The target is an N-acetyltransferase from Actinomycetaceae, or possibly one domain of it: MNFSPCIPAWDGMPTQSPEKLYQAVTNSLWCETAWRDDTLAGLVRVVGDDVSIAYVQDLLVVPELQGQGVGTRLLNDALDRFAHVRQFVLITDDDAKTLAFYARSGLGSAESAAVRCLLRG

The starting binder is an antibody Fv: VH: EVQLVESGGGVVQPGGSLRLSCAASGFTVSNDFMHWVRQAPGKGLEWVSVILNGEKMKYYADSVKGRFSISRDDSKNSLYLQMNSLRTEDTALYYCAKELTDKGNPLVYFSNYLDVWGQGTTVTVSS VL: QSVLTQPPSASGTPGQRVTISCSGSSSNIGSNRVNWYQQLPGTAPKLLIYSNKNRPSGVPDRFSGSKSGTSASLAISGLQSEDEADYYCAASSEDEFVVFGGGTKLTVL

The predicted pose of the binder on its target:
């Protein structure tokens, strides 16, 4: 399993809009991909200004490779890369397994920090 | 100054119950991930349980799942471990410990290590 | 019986360099940061190294950590008699928040 910075050769992503995906990756602050040989296995993508905010927009692992530590490695590489940024944030599913995944890397809920997340519905 | 003090240990027969307490000072328990770790006599460290900030999520080692329950009481700034259906292999020194939180910015936590430990409380399970 | 394997003992003489290994798998060390704890006789564990190689305030720079692949290593240079202790590596895994290695008893001869 090899991990590398994002490179424009972007095959194997499960999306119907390759042009929009390429633009999103190109405009991102940072991303890292995981590969099994020449097949894409996972992705982490961060947007932000490298100073005050780093937002994890994507953390994806192909289904057949889930549970093997790929997502954890991608998340921890992002946390290490952006340890200097004031806010490291993401939005994720409200289920026990997903929350445990992030918590094992030290990411907790904003609710205990006396803040609210507000969204446009 | 951050301190953790465990209490509530003792001698109990197999099948019995005990409740351990961990009194915290110098920080607010609900703001951090709080852990229990144990060490059987002459043996290594074994992680037991964690309760996440915000009080919602609790996780347990397989060896204690279904028998132990972690909790905290914000009014007393204290962490608890309720231990039921105790077995002789639960005999150990029980520590509470906390993860280090990012100083000065409560929205960012970069911790998966236990920075502050108590001195432990001894639990002995024997006939 | 830990999934993180450490030698049960290590030894050295004052002034020497000693290394303590910690071997795991892709689901723990390979994907997670490694921490090291020092436990002096009769005391609670103390954080020695965090996030593979960082030292908390008060830990001398003769202690260093490294990680490569699914293994981690603690090195102690300029060995001193007060370094005699048990040393534990630790990492998260897919199933547990903290997995400790079996521990290494370091003897200073």
């Amino acid at each position: 399993m090899n991990f590398s910075p994002c490179i424009p050769a972007w095959d194997g992503m499960p999306t119907q809009s390759p042009e929009k995906l390429y633009q999103a990756v190109t405009n991102s602050l940072w991303c890292e991909t995981a590969w099994r040989d020449d097949t894409l296995a996972g992705l982490v993508r961060v947007v932000g200004d490298d100073v005050s905010i780093a937002y994890v927009q994507d953390l994806l692992v192909v289904p057949e490779l889930q549970g093997q530590g790929v997502g954890t490695r991608l998340l921890n590489d992002a946390l290490d890369r952006f340890a200097h940024v004031r806010q490291f944030v993401l939005i994720t599913d409200d289920d026990a397994k997903t929350l445990a995944f992030y918590a094992r890397s030290g990411l907790g809920s904003a609710e205990s920090a006396a803040v609210r997340c507000l969204l446009r519905g | 100054e951050v301190q953790l003090v465990e209490s509530g240990g003792g001698v109990v027969q197999p099948g019995g119950s005990l409740r351990l307490s961990c009194a915290a000072s110098g920080f607010t328990v609900s703001n951090d991930f709080m852990h229990w770790v144990r060490q059987a006599p002459g043996k290594g460290l074994e992680w037991v349980s964690v309760i996440l900030n915000g009080e919602k999520m609790k996780y347990y080692a397989d060896s204690v799942k279904g028998r132990f329950s972690i909790s905290r009481d914000d009014s007393k700034n204290s962490l608890y471990l309720q231990m039921n259906s105790l077995r002789t292999e639960d005999t150990a020194l029980y520590y509470c410990a906390k993860e280090l939180t990012d100083k000065g910015n409560p929205l960012v936590y970069f911790s998966n290590y236990l920075d502050v430990w108590g001195q432990g409380t001894t639990v002995t399970v024997s006939s | 019986q830990s999934v993180l394997t450490q030698p049960p003992s290590a030894s050295g003489t004052p002034g020497q360099r000693v290394t303590i290994s910690c071997s795991g798998s892709s689901s723990n060390i390979g994907s997670n940061r490694v921490n090291w704890y020092q436990q002096l006789p009769g005391t609670a564990p103390k954080l020695l190294i965090y996030s593979n190689k960082n030292r908390p305030s008060g830990v001398p720079d003769r202690f260093s950590g490294s990680k490569s692949g699914t293994s981690a290593s603690l090195a102690i240079s300029g060995l001193q008699s007060e370094d005699e202790a048990d040393y534990y590596c630790a990492a998260s895994s897919e199933d547990e928040f903290v997995v400790f290695g079996g521990g290494t008893k370091l003897t200073v001869l």

The site spans helical residues from Thr72 to Asp80 and Leu99 to Ser105, nearby loops, strand residue Gln87, and the stretch from Gly106 to Val115. Binder residues are marked heavy or light and numbered sequentially along each chain; unmarked residues are the target's. All structures and outcomes are model predictions, so experiments might disagree. The parent is the best design so far.

Problem: Heavy Tyr109 grazes Gly106 and Leu107, while light Ser92 hydrogen-bonds to the Arg104 backbone. What is the likely effect of heavy p.Tyr109Ile + light p.Ser92Arg?

Solution: A large predicted loss in binding, with no reliable pose. Trading serine's hydrogen bond for a positive charge near Arg104 may be responsible, though neither mutation is isolated.

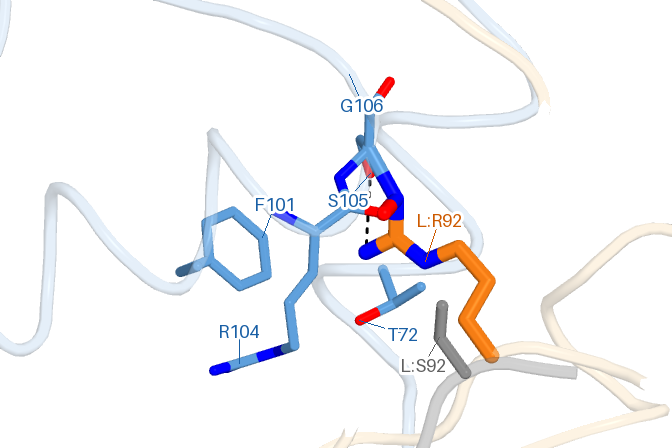
Light p.Ser92Arg near Arg104 and Ser105, with the old side chain gray, the new orange and target residues blue. These views use one predicted model apiece and draw its polar contacts as dashes; the text follows the consensus of the predictions, so the two can differ.

Problem: Heavy Pro106 rests on Ala113, and light Glu94 contacts Gly67 and hydrogen-bonds to Gly69 and Thr72. Is heavy p.Pro106Glu + light p.Glu94Arg neutral for binding?

Solution: No, it is predicted to be highly detrimental, and the model cannot place the binder confidently. Losing proline's rigidity or reversing a charge near Arg104 could each contribute.

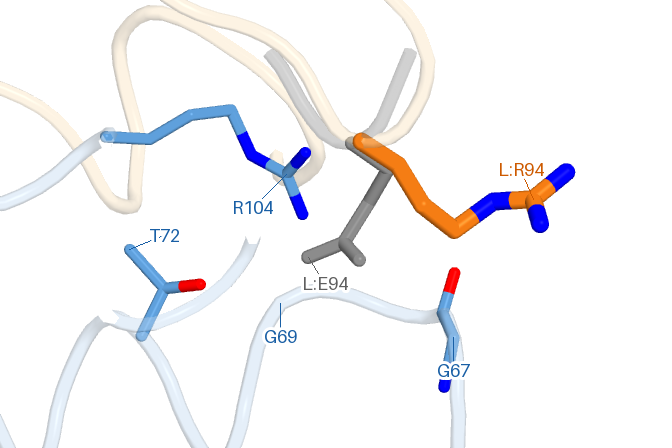
Light p.Glu94Arg with Gly67, Gly69, Thr72 and Arg104.

Problem: Heavy Phe33 lies against Ala103 and Gly108, and heavy Asn105 hydrogen-bonds to the Arg86 backbone. Would heavy p.Phe33Trp + heavy p.Asn105Lys tighten or loosen the grip?

Solution: Tighten it, the model predicts, and this becomes the parent. Heavy Trp33 additionally covers Gly106 and Leu107, while heavy Lys105 reaches the Ala83 and Val85 backbones. A broader ring and longer hydrogen-bond donor plausibly suit this exposed backbone, although heavy Asn53 loses two hydrogen bonds.

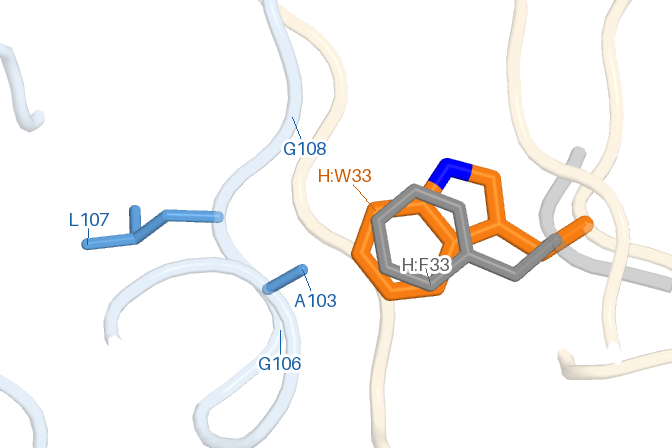
Heavy p.Phe33Trp with Ala103, Gly106, Leu107 and Gly108.

Problem: Heavy Met57 brushes Leu99. Light Ser31 nestles against Gly69, Thr72 and Arg73, and both it and light Asn32 hydrogen-bond to Asn76. Would heavy p.Met57Phe + light p.Ser31Thr + light p.Asn32Tyr outcompete the parent?

Solution: No, it is predicted to lose badly, and no trustworthy pose emerges. Extra bulk may crowd the light loop against the helix, but the cause is unresolved.

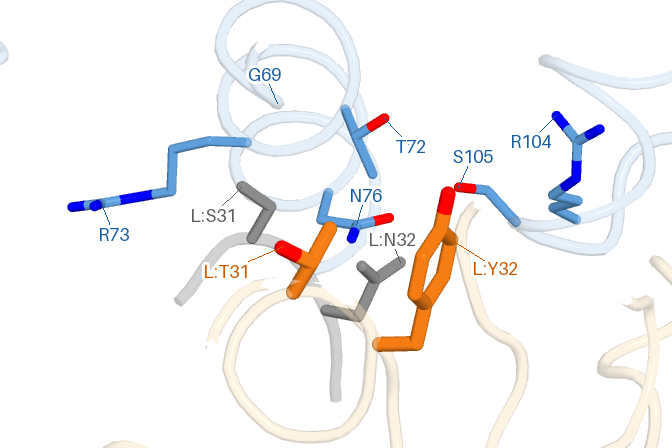
Light p.Ser31Thr + light p.Asn32Tyr with Thr72, Arg73 and Asn76.

Problem: Heavy Trp33 covers Ala103 and Gly106 through Gly108, heavy Lys105 bonds to Ala83 and Val85, and heavy Tyr109 skims Gly106 and Leu107. What consequence does heavy p.Trp33Glu + heavy p.Lys105Ile + heavy p.Tyr109Arg have?

Solution: Predicted binding becomes much weaker, with no dependable pose. Glutamate probably suits the uncharged patch poorly, and isoleucine's side chain cannot donate hydrogen bonds.

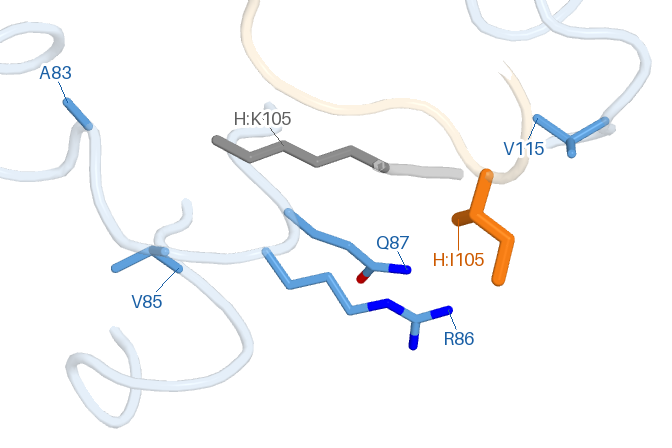
Heavy p.Lys105Ile, laid onto the parent's pose, with Ala83, Val85 and Arg86.

Problem: Heavy Met57 brushes Leu99, heavy Leu107 contacts Val89 and Ala110, and heavy Val108 grazes Gly106. What should we expect from heavy p.Met57Glu + heavy p.Leu107Tyr + heavy p.Val108Gly?

Solution: A predicted gain, and a new parent. Heavy Glu57 hydrogen-bonds to Ser109's backbone and side chain, heavy Tyr107 lies on Gln87 and Val115, and heavy Gly108 makes no lasting contact. The polar anchor and the ring's broad face may both help.

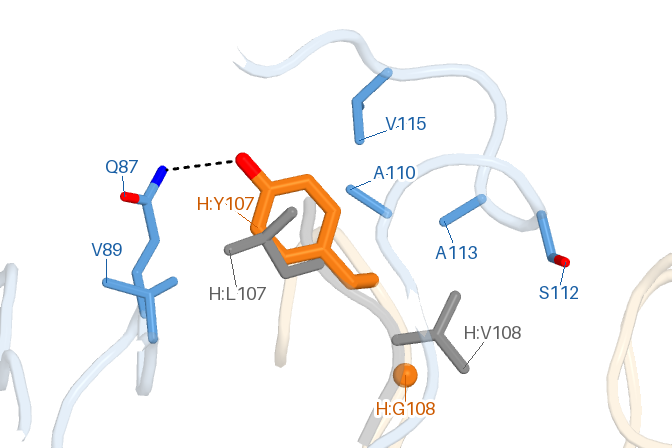
Heavy p.Leu107Tyr + heavy p.Val108Gly with Gln87, Val89, Ala110 and Val115.

Problem: Heavy Val29 has no steady target contact, and heavy Phe110 skims Ser105 and Gly106. Light Ser31 lies against Gly69, Thr72 and Arg73, bonding to Gly69 and Asn76. Is heavy p.Val29Phe + heavy p.Phe110Tyr + light p.Ser31Ala neutral?

Solution: No, it is predicted to be beneficial, and all three mutations carry forward. Heavy Tyr110 forms a backbone-to-backbone hydrogen bond with Gly106, while heavy Phe29 stays off the target. Light Ala31 gives up the Gly69 bond but keeps the rest, suggesting that the hydroxyl is dispensable.

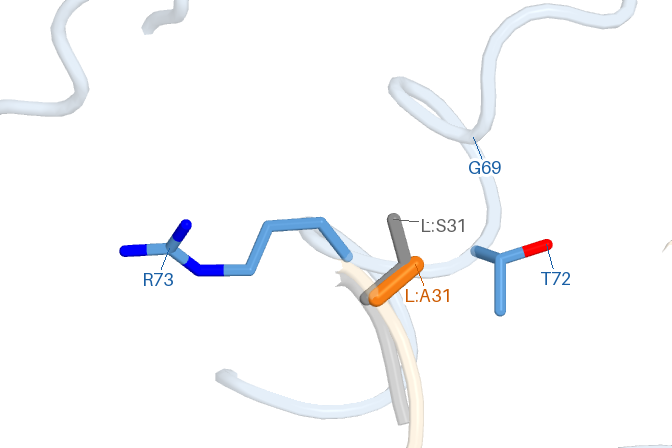
Light p.Ser31Ala with Gly69, Thr72 and Arg73.

Problem: Heavy Asn53 hydrogen-bonds to Ser112, which heavy Gly54 just reaches. Would heavy p.Asn53Asp + heavy p.Gly54Asp strengthen or weaken the hold?

Solution: Weaken it, by prediction. Both aspartates make only glancing contact, and heavy Glu57 loses its Ser109 bonds. Aspartate lacks asparagine's donor group, and clustered negative charges near Glu111 may displace the loop.

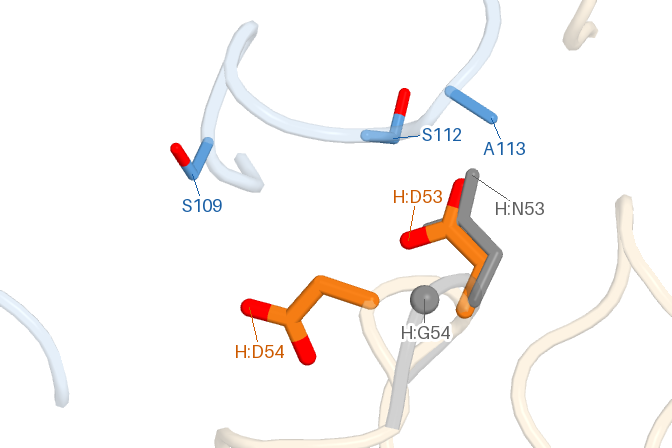
Heavy p.Asn53Asp + heavy p.Gly54Asp with Ser109, Ser112 and Ala113.

Problem: Heavy Lys105 bonds to the Ala83 backbone, heavy Tyr107 covers Gln87 and Val115, and light Ala31 meets Gly69, Thr72 and Arg73. Would heavy p.Lys105Asn + heavy p.Tyr107Leu + light p.Ala31Leu beat the parent?

Solution: No, it is expected to lose. Light Leu31 keeps alanine's contacts, but both restored heavy residues only graze the target. Their shorter reach may explain the decline.

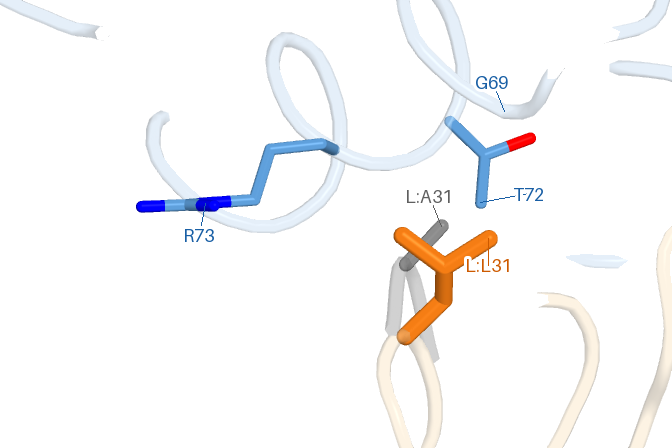
Light p.Ala31Leu with Gly69, Thr72 and Arg73.

Problem: Heavy Asp32 is off the interface, heavy Tyr110 bonds to Gly106, and light Glu94 contacts Gly67 and Arg104. What does heavy p.Asp32Tyr + heavy p.Tyr110Gly + light p.Glu94Asp do to binding?

Solution: Predicted binding is essentially unchanged, so the parent stays. Light Asp94 preserves the charge and contacts, while heavy Tyr32 and heavy Gly110 make no steady ones. The heavy loop seems to compensate: heavy Lys103 now bonds to Gly106, and heavy Tyr107 shifts to His84 and Val85.

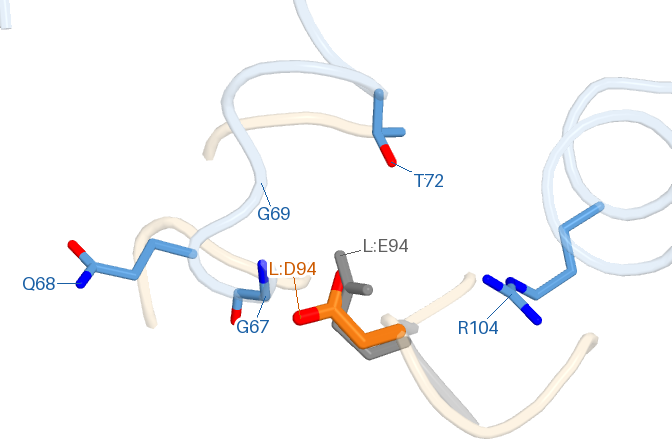
Light p.Glu94Asp with Gly67, Thr72 and Arg104.

Problem: Heavy Tyr59 rests on Ala100 and Ala103, and heavy Tyr110 pairs with the Gly106 backbone. What is the likely effect of heavy p.Tyr59His + heavy p.Tyr110Phe?

Solution: A predicted loss. Heavy His59 reaches only Ala100, heavy Phe110 drops the Gly106 bond, and heavy Glu57 releases Ser109. Since the glycine design coped without heavy Tyr110, poorer coverage of the alanines is a reasonable, unproven suspect.

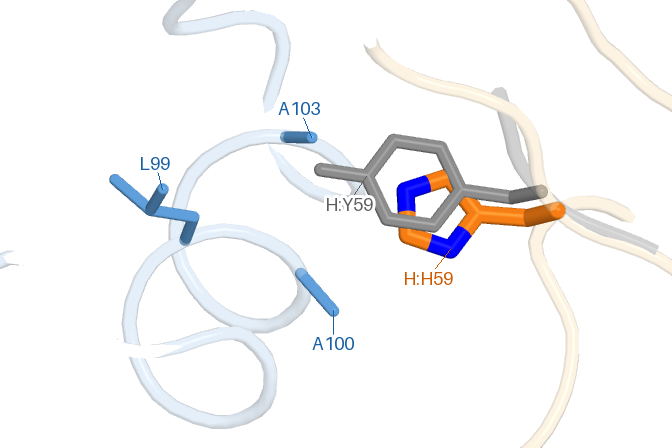
Heavy p.Tyr59His with Leu99, Ala100 and Ala103.

Problem: Heavy Tyr110 bonds to Gly106, light Ala31 meets Gly69, Thr72 and Arg73, and light Ser92 bonds to the Arg104 backbone. Is heavy p.Tyr110Phe + light p.Ala31Met + light p.Ser92Gly neutral?

Solution: No, predicted binding falls sharply. Heavy Phe110 touches Gly106 without bonding, light Met31 loses Arg73, and light Gly92 and its neighbour light Ser93 both release Arg104. Both designs replacing light Ser92 fare very poorly, suggesting that its hydroxyl anchors this loop.

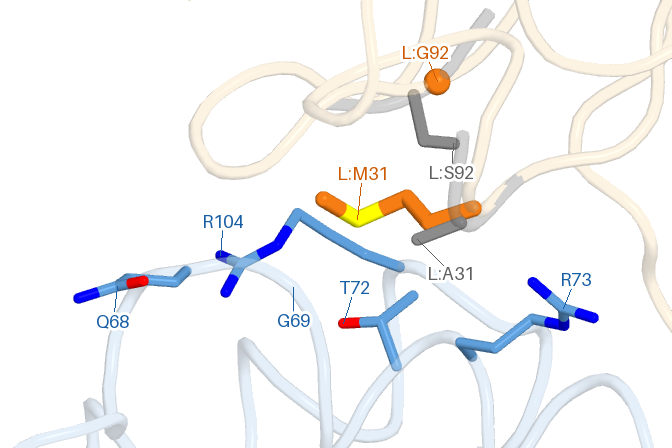
Light p.Ala31Met + light p.Ser92Gly with Gly69, Thr72, Arg73 and Arg104.

Problem: Heavy Leu52 grazes Ala103 and Gly108, heavy Pro106 leans on Arg86, and light Ala31 meets Gly69, Thr72 and Arg73. Would heavy p.Leu52Ile + heavy p.Pro106Phe + light p.Ala31Pro tighten or loosen the grip?

Solution: Loosen it, in the model. Heavy Ile52 and light Pro31 keep the old contacts, but heavy Phe106 only skims the surface, and its neighbours lose Ala83 and Val115. Heavy Pro106 may be shaping the loop.

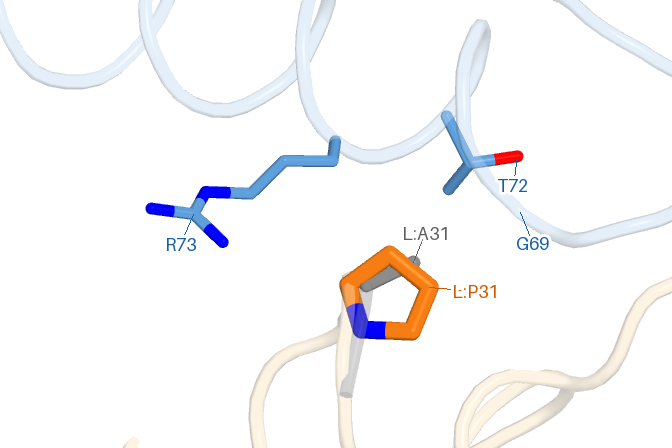
Light p.Ala31Pro with Gly69, Thr72 and Arg73.

Problem: Heavy Pro106 contacts Arg86, and light Ala31 sits against Gly69, Thr72 and Arg73. Would heavy p.Pro106Glu + light p.Ala31Leu outcompete the parent?

Solution: No, it is predicted to fall behind. Light Leu31 retains the contacts, but heavy Glu106 finds no partner, even with Arg86 nearby. Heavy Lys105 and heavy Tyr107 lose their holds, again suggesting that proline positions them.

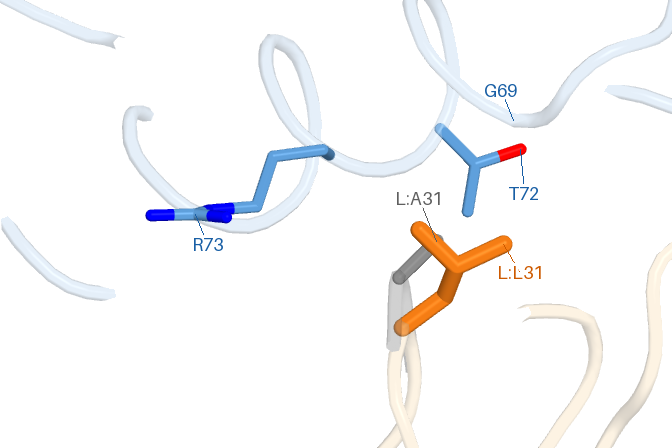
Light p.Ala31Leu beside Gly69, Thr72 and Arg73.

The best design overall is the seventh, combining heavy p.Val29Phe + p.Phe33Trp + p.Met57Glu + p.Asn105Lys + p.Leu107Tyr + p.Val108Gly + p.Phe110Tyr with light p.Ser31Ala. It is predicted to bind far better than the start, with moderate confidence in its interface: VH: EVQLVESGGGVVQPGGSLRLSCAASGFTFSNDWMHWVRQAPGKGLEWVSVILNGEKEKYYADSVKGRFSISRDDSKNSLYLQMNSLRTEDTALYYCAKELTDKGKPYGYYSNYLDVWGQGTTVTVSS VL: QSVLTQPPSASGTPGQRVTISCSGSSSNIGANRVNWYQQLPGTAPKLLIYSNKNRPSGVPDRFSGSKSGTSASLAISGLQSEDEADYYCAASSEDEFVVFGGGTKLTVL

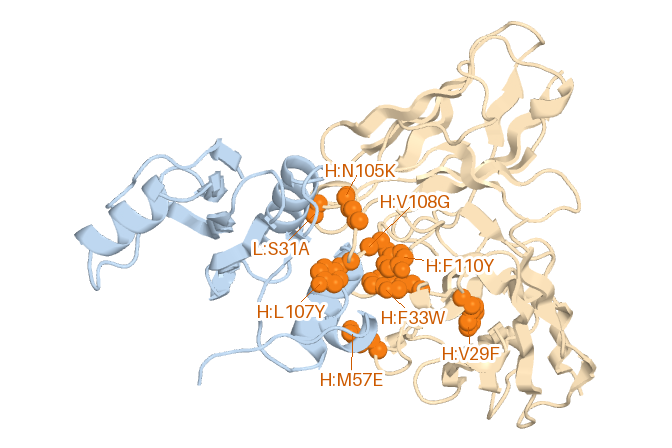
The final complex, target pale blue and binder pale orange, with side chains changed from the start as orange spheres.

Because mutations come in groups, individual preferences remain inferences. The predictions favor broad aromatics at heavy 33, 59 and 107, covering the Ala100 to Gly108 patch and Gln87 with Val115. They favor hydrogen bonds from heavy Asn53 to Ser112, heavy Glu57 to Ser109, heavy Lys105 to Ala83 and light Ser92 to Arg104, supported by a rigid heavy Pro106. Salt bridges join heavy Lys56 to Glu111 and light Arg33 to Asp80, though neither position is varied. Alanine suffices at light 31, and either acid appears acceptable at light 94. The predictions discourage arginine at light 92 or 94, added bulk at light 31 and 32, acids at heavy 33, 53 and 54, and replacing heavy Pro106.